Nanobody substitutions against a DUF3768 domain-containing protein

Target, a DUF3768 domain-containing protein from uncultured Tateyamaria sp.: MPDKATQIIQDANDRFRRGEPGILGQIVLTLGIAGTLEETGGAPLDVIAIVQAFDTFTEDDGPYGTHEFGSFQFAGEACFWKIDLYDNRLECGSPEATDLSKTTRVLTIMLASEY

Starting nanobody and initial reference, numbered sequentially along the chain: QVQLVESGGGLVQAGGSLRLSCAVSGRTSSILIFGWFRQAPGKEREFVAGILTSDGSTYVADSAKGRFTISRDNAKNSVYLQMDSLKPEDTALYYCAASQKMVLGSELGKRFVDYWGQGTQVTVSS

Predicted starting complex, target first:
Amino acid sequence: MPDKATQIIQDANDRFRRGEPGILGQIVLTLGIAGTLEETGGAPLDVIAIVQAFDTFTEDDGPYGTHEFGSFQFAGEACFWKIDLYDNRLECGSPEATDLSKTTRVLTIMLASEY
Amino acid sequence: QVQLVESGGGLVQAGGSLRLSCAVSGRTSSILIFGWFRQAPGKEREFVAGILTSDGSTYVADSAKGRFTISRDNAKNSVYLQMDSLKPEDTALYYCAASQKMVLGSELGKRFVDYWGQGTQVTVSS
């Protein structure tokens, strides 16, 4: 069973990834993802929707059960998504990962080859 | 491989206007956002405005919303910041920035900037 801190972080990560309001953060697409979208005539929402629907967590996707990483396929390409927890200036790691008011999340969507 | 050279800074009275230019050269095909940041003495460099290269969508920081406008002229390889209704608190060194990341619907974090210009000073007197 994950401890209480892990459950708080996991819930916030899932809510943020799903696009729920009230969680500070931003979504970043890498150059490889942008290139794939251009090649397929797609929009950022196409890849974001797949990440929002992600529900196949395994031990290989994260060492602490916080739902901070996942692998998926998009347009025939192997892809990863990752959530990093920063302070609100995006300079250092969050001073308190369980405190939403002090934590800004960055969800990065990338090609596996870019990881 | 990307060079950014800012110009157009100077001294201006409060309430005045100024247009900054950023000349862009080098291999720009991998650039997904151009932007402007600023840094006042003793403060952190902060985002001002950004523009996506894919569709020209813009985002302007709350402190500058309604007063500053970012634009891009592909034919001239230039990015502009039009600054209107200037205030003394806008005094800062202004930097052109370019990123190979696409940040959606929000500020470009400085940690995602791949190329910086050397900056142009804007001083707003009261």
């Amino acid at each position: 069973m994950p401890d209480k801190a892990t459950q708080i972080i996991q819930d916030a990560n899932d809510r943020f990834r799903r696009g729920e309001p009230g969680i500070l953060g931003q979504i970043v697409l890498t150059l490889g993802i942008a290139g794939t979208l251009e090649e397929t005539g797609g929009a950022p929402l196409d890849v974001i929707a797949i990440v929002q629907a992600f529900d196949t967590f395994t031990e290989d996707d994260g060492p602490y059960g916080t739902h901070e990483f996942g692998s998926f396929q998009f347009a025939g390409e192997a892809c990863f998504w990752k959530i990093d927890l920063y302070d609100n200036r995006l300079e250092c790691g969050s001073p308190e990962a369980t405190d939403l008011s002090k934590t800004t999340r960055v969800l990065t969507i990338m090609l596996a080859s870019e990881y | 491989q990307v060079q950014l050279v800012e110009s157009g800074g100077g001294l201006v009275q409060a309430g005045g206007s100024l247009r900054l230019s950023c000349a862009v050269s080098g291999r720009t095909s991998s650039i997904l956002i151009f932007g402007w940041f600023r840094q006042a003495p003793g403060k952190e460099r902060e985002f001002v405005a950004g523009i996506l290269t894919s569709d020209g969508s813009t985002y302007v920081a709350d402190s500058a919303k309604g007063r500053f406008t970012i634009s891009r002229d592909n034919a001239k390889n230039s990015v502009y910041l039009q600054m209107d209704s200037l205030k003394p608190e806008d005094t800062a060194l202004y930097y052109c920035a370019a990123s190979q990341k696409m940040v959606l619907g929000s500020e470009l974090g400085k940690r995602f900037v791949d190329y910086w210009g050397q900056g142009t000073q804007v001083t707003v007197s009261s």

All structures and outcomes here came from a structure prediction model rather than measurement, so real binding may differ.

1. Val103→Ile and Phe112→Glu changed the nanobody's CDR3, where Val103 lay against target Gln26 and Phe112 against target Val28 and Val106. The pair was predicted to weaken binding greatly. Ile103 added a contact with Val28, but Glu112 no longer reached Val106, and the nanobody lost packing on target Thr30, Leu31 and Ala34. Placing a carboxylate on two hydrophobic valines was probably costly, though neither substitution was tested alone.

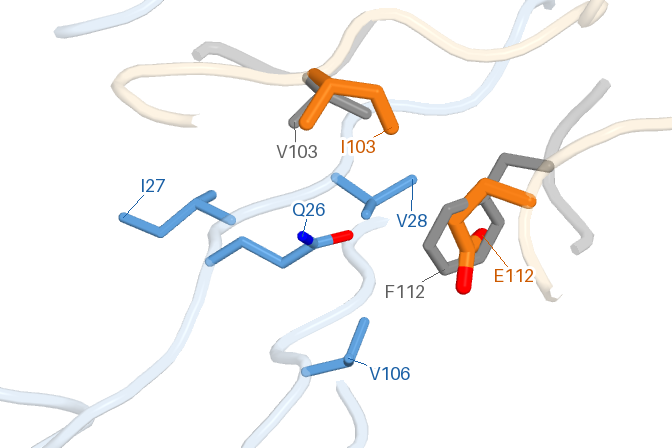
Val103→Ile and Phe112→Glu with target Gln26, Ile27, Val28 and Val106; old side chains are gray, new ones orange and target residues blue. The close-ups each come from a single predicted structure, whose polar contacts are dashed; the discussion ignores those that don't recur across predictions.

2. Leu32→Thr in CDR1 was paired with Met102→Leu in CDR3. Leu32 touched target Leu31 and Ala34, while Met102 packed on target Leu29 and hydrogen-bonded to it backbone to backbone. By the model, this mutant was far less likely to bind. It could not be placed reliably, perhaps because threonine offered less hydrophobic surface or branched leucine fitted worse than flexible methionine.

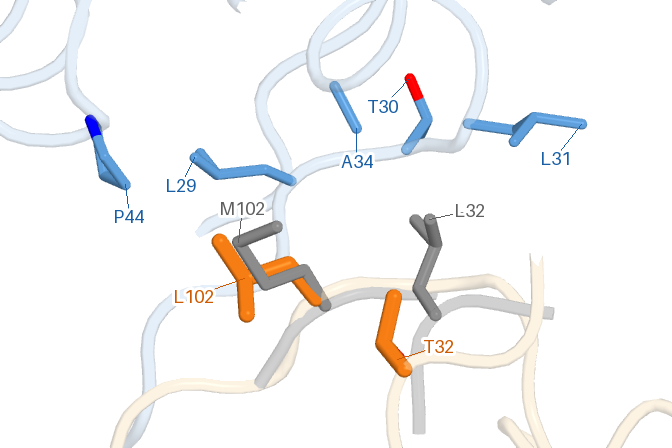
Leu32→Thr and Met102→Leu near target Leu29, Leu31 and Ala34.

3. Leu104→Pro and Gly109→Lys both fell in CDR3. Leu104 shared a backbone hydrogen bond with target Ile27 and packed on target Leu29 and Pro44; Gly109 only grazed target Gln26 and Leu90. A severe destabilization of the complex was predicted, and no dependable pose emerged. Proline lacks an amide hydrogen and may have disrupted pairing with the target strand, although lysine could also have crowded the loop.

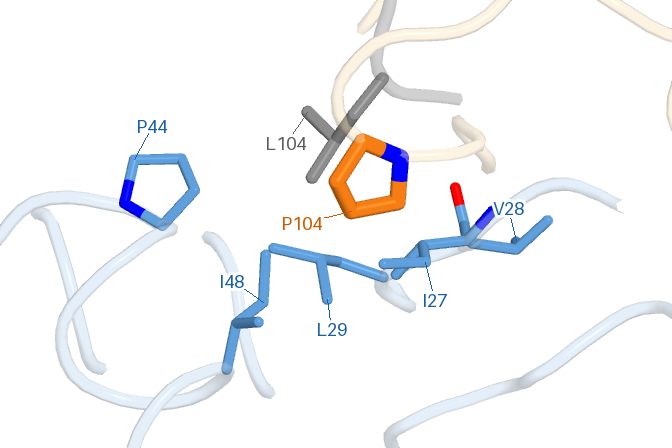
Leu104→Pro overlaid on the reference pose, with target Ile27, Leu29 and Pro44.

4. Lys101→Trp replaced a CDR3 side chain lying across target Val28 and Thr30. It was predicted to impair binding severely. The nanobody's position became uncertain, suggesting that a rigid indole could not stand in for the slender lysine.

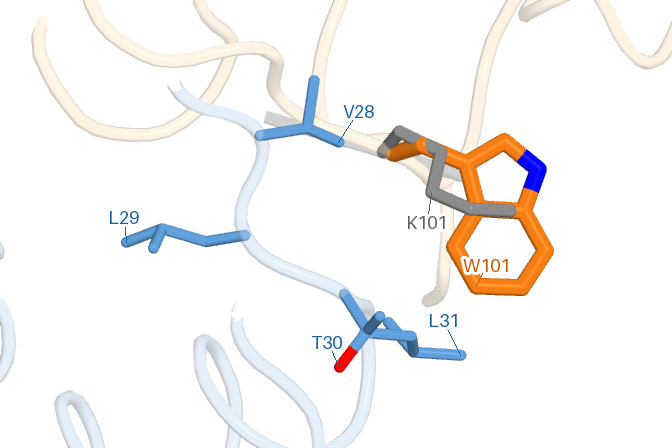
Lys101→Trp overlaid on the reference pose, near target Val28 and Thr30.

5. Lys101→Tyr put a smaller aromatic ring at the same site over target Val28 and Thr30. Binding was predicted to weaken sharply. Tyr101 still touched both residues, so the contacts did not explain the loss; lysine's flexibility or positive charge may have mattered.

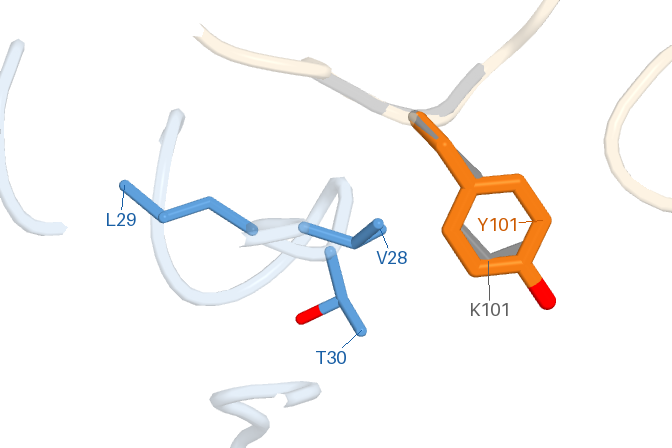
Lys101→Tyr beside target Val28, Leu29 and Thr30.

6. Val103→Ile, Ser106→Ile and Lys110→Ile introduced isoleucines along CDR3. Val103 packed on target Gln26, Ser106 hydrogen-bonded to it, and Lys110 formed a salt bridge with target Glu91. The combination was predicted to destabilize the complex greatly. No binding mode was well defined, plausibly because isoleucine could supply neither polar interaction.

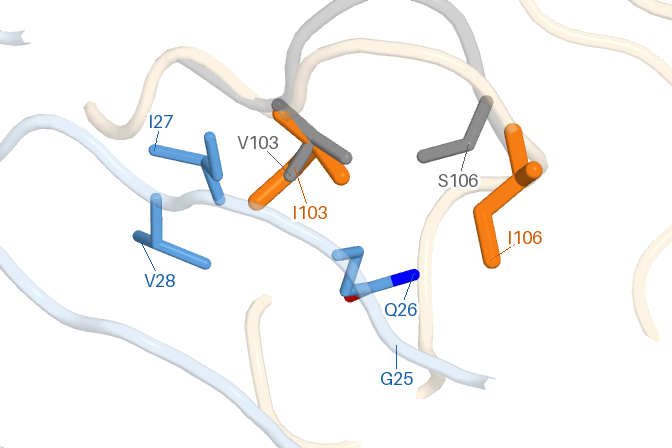
Val103→Ile and Ser106→Ile near target Gln26, Ile27 and Val28.

7. Leu32→Ile was combined with Arg111→His and Phe112→Leu in CDR3. Leu32 contacted target Leu31 and Ala34, and Phe112 covered target Val28 and Val106. Arg111 packed on target Tyr86 and Leu90, hydrogen-bonding to the former and to the latter's backbone. The model rated this mutant much less likely to bind and gave no trustworthy pose. The shorter side chains at 111 and 112 may have fallen short of their partners.

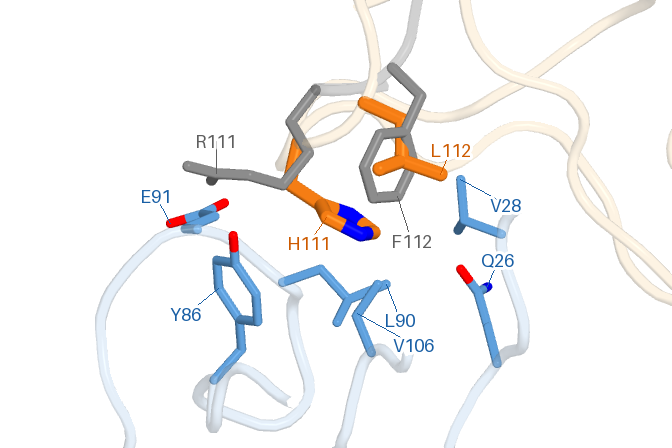
Arg111→His and Phe112→Leu near target Val28, Tyr86, Leu90 and Val106.

8. Gly109→Ala added a methyl group where CDR3 just brushed target Gln26 and Leu90. This was predicted to strengthen binding, and the mutant became the reference. Ala109 packed on Leu90, although the nanobody lost the Val103 contact with Gln26 and the Arg111 hydrogen bond to target Tyr86. The methyl probably filled a small hydrophobic gap and may have stiffened the loop.

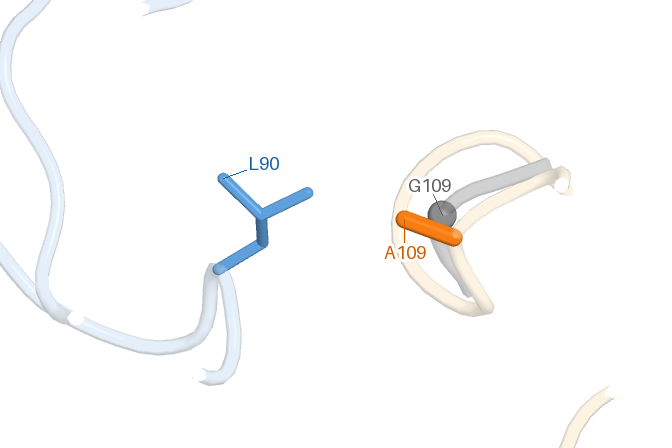
Gly109→Ala beside target Leu90.

9. Ser54→Tyr in CDR2 accompanied Gln100→His in CDR3. Ser54 had no consistent target contact, and Gln100 in this reference only skimmed target Thr30 and Leu31. Together they were predicted to improve binding, and both entered the reference. Tyr54 reached target Pro44, while His100 remained peripheral. Aromatic rings pack well on proline, which may explain the gain, but the tyrosine's contribution was not isolated.

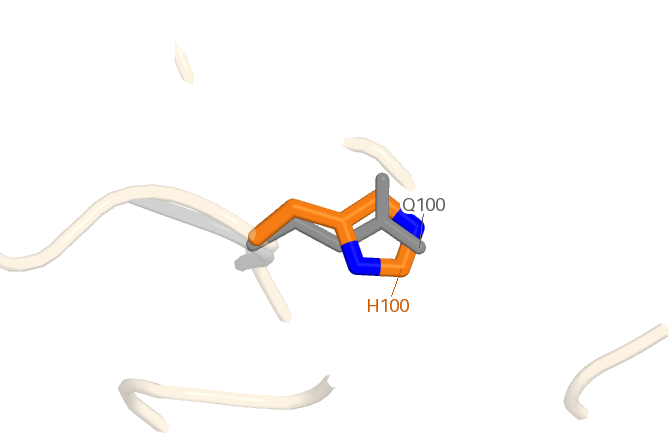
Gln100→His, with no target residue near enough to be drawn.

10. Leu32→Asp, Lys101→Ile and Leu104→Val were made together. On the target, Leu32 touched Leu31 and Ala34, Lys101 touched Val28 and Thr30, and Leu104 packed on Leu29 and Pro44 while bonding to the Ile27 backbone. Predicted binding was greatly impaired, with no reliable pose. Charge on a hydrophobic patch, or shorter β-branched side chains along the strand, could have been responsible.

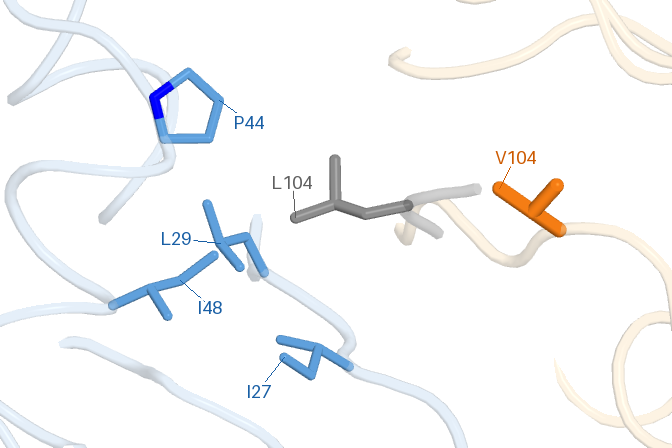
Leu104→Val overlaid on the reference pose, with target Ile27, Leu29, Pro44 and Ile48.

11. Leu32→Tyr, Ala109→Ser and Phe112→Pro altered residues that packed on the target: Leu32 on Leu31 and Ala34, Ala109 on Leu90, and Phe112 on Val28 and Val106. This mutant was far less likely to bind, by the model. Its placement was unresolved. Proline removed an aromatic ring and may have distorted CDR3, while the other substitutions brought hydroxyls to nonpolar surfaces.

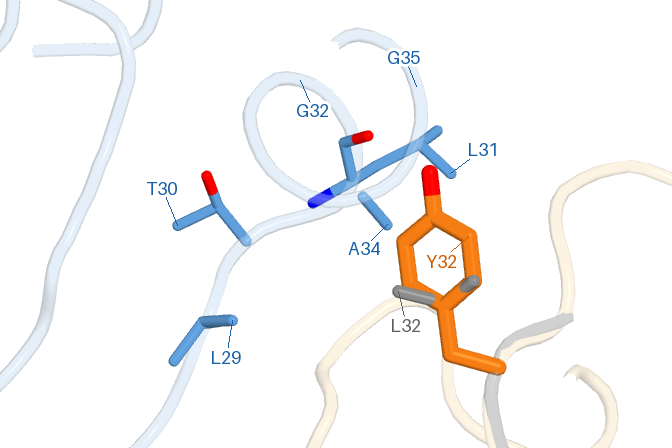
Leu32→Tyr overlaid on the reference pose, near target Leu31, Ala34 and Gly35.

12. Lys110→Arg and Phe112→Trp enlarged two CDR3 residues. Lys110 by then made only marginal contact with target Glu91, and Phe112 rested on target Val28 and Val106. Predicted binding was essentially unchanged, so the reference stayed. Arg110 formed a salt bridge with Glu91, and Trp112 kept both valine contacts and hydrogen-bonded to target Gln26. Retaining positive charge and aromaticity apparently sufficed, and the added bonds brought no net benefit.

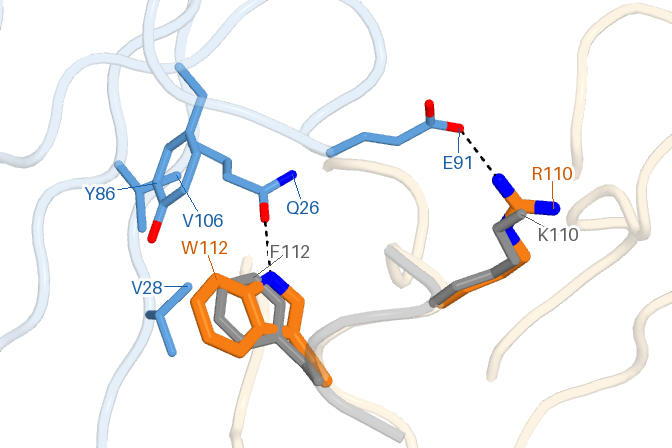
Lys110→Arg and Phe112→Trp with target Gln26, Val28, Glu91 and Val106.

13. Phe34→Tyr in CDR1 joined Lys101→Leu and Ser106→Asp. Phe34 had no regular target contact, Lys101 lay on target Val28 and Thr30, and Ser106 hydrogen-bonded to target Gln26. The set was predicted to weaken binding. Leu101 preserved the packing, but neither Tyr34 nor Asp106 engaged the target. Nanobody Tyr54 gained a hydrogen bond to the target Gly42 backbone, and Val103 a contact with Val28. Losing the serine's bond or the lysine's charge may have outweighed these additions.

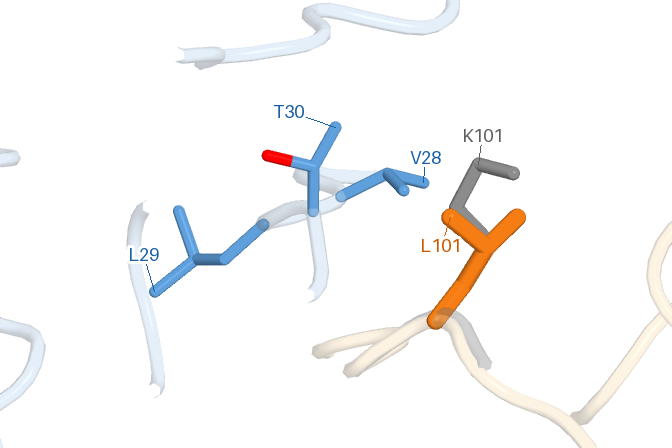
Lys101→Leu beside target Val28, Leu29 and Thr30.

14. Ser30→Asp and Leu32→Ile in CDR1 came with Glu107→Leu in CDR3. Ser30 and Leu32 both touched target Leu31, Leu32 also met target Ala34, and the Glu107 backbone hydrogen-bonded to target Gln26. The complex was predicted to be strongly destabilized, and its geometry was uncertain. A charge beside Leu31 or altered branching at 32 may have spoiled CDR1 packing.

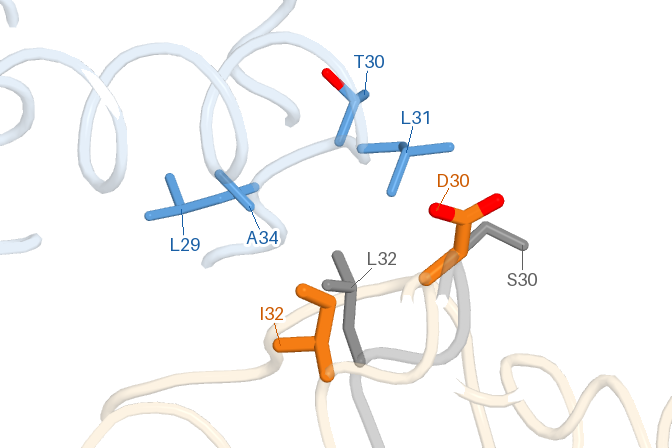
Ser30→Asp and Leu32→Ile near target Leu31 and Ala34.

15. Ile33→Thr in CDR1 was combined with Glu107→Arg and Asp114→Asn in CDR3. Only Glu107 consistently contacted the target, through its backbone bond to Gln26. By the model, the mutant was more likely to bind, and it became the reference. Arg107 kept that bond, while Thr33 and Asn114 made no lasting contact, leaving the gain unexplained by contacts. A more positive CDR3 may have suited this acidic target.

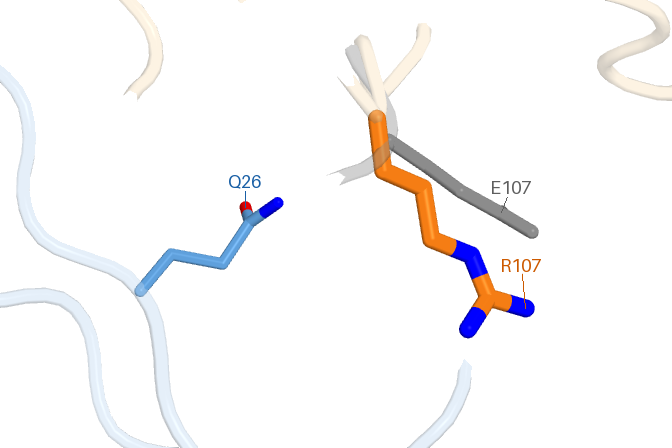
Glu107→Arg beside target Gln26.

16. Leu32→Tyr, Leu104→Gln and Arg107→Tyr were introduced together. Leu32 packed on target Leu31 and Ala34, Leu104 packed on target Ile27 and Leu29, and the backbones of 104 and 107 bonded to target Ile27 and Gln26, respectively. The mutant was predicted to impair binding greatly. Both backbone bonds survived, Tyr32 added a hydrogen bond to target Glu38, Tyr107 reached target Leu90, and nanobody Tyr54 and Met102 gained contacts. However, Gln104 lost Leu29, and nanobody Lys110 and Arg111 lost their bonds to target Glu91. Those losses probably mattered more than the new contacts.

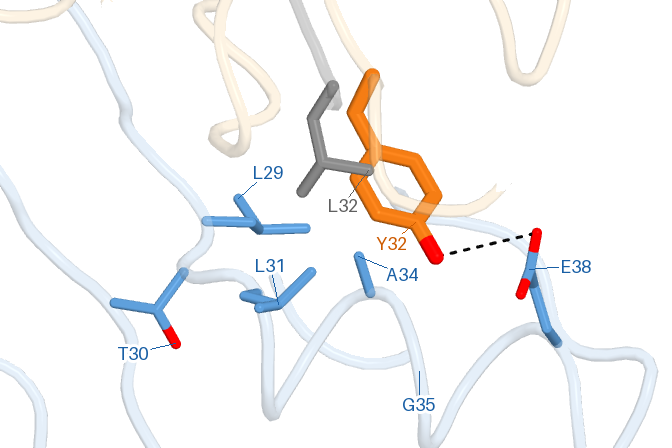
Leu32→Tyr with target Leu31, Ala34 and Glu38.

Mutant 15 was the best design, carrying Ile33→Thr, Ser54→Tyr, Gln100→His, Glu107→Arg, Gly109→Ala and Asp114→Asn. Its interface was modelled with confidence, and it was predicted to bind far better than the starting nanobody.

Final sequence: QVQLVESGGGLVQAGGSLRLSCAVSGRTSSILTFGWFRQAPGKEREFVAGILTYDGSTYVADSAKGRFTISRDNAKNSVYLQMDSLKPEDTALYYCAASHKMVLGSRLAKRFVNYWGQGTQVTVSS

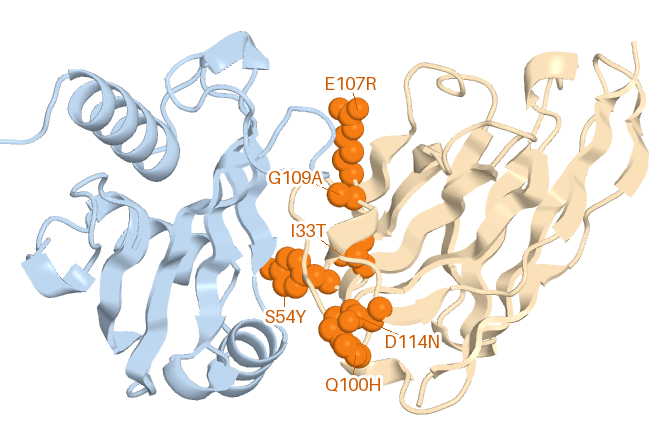
The final complex, with the target pale blue, the nanobody pale orange and side chains differing from the start as orange spheres.

The predictions favored a CDR3 paired with the target's Gln26–Leu29 strand through the backbones of nanobody residues 102, 104 and 107. Hydrophobic Met102 and Leu104 covered target Leu29, slender Lys101 lay over target Val28 and Thr30, and an aromatic residue at 112 covered target Val28 and Val106. Around target Tyr86, Leu90 and Glu91, the favored binder offered a small alanine at 109, a positive charge at 110 and a hydrogen-bonding arginine at 111. In CDR1, Ser30 and Leu32 met the helix at target Leu31 and Ala34. Tyr54 against target Pro44 and a more positive CDR3 each accompanied predicted gains, though only alongside other substitutions.

The clearest thing to avoid was an aromatic ring at 101. Every mutant replacing Leu32, Leu104 or Ser106, or removing the ring at 112, also fared worse in the model, but all carried other substitutions. The predictions favored preserving this core and adding modestly at its edges, since extra contacts alone did not ensure improvement.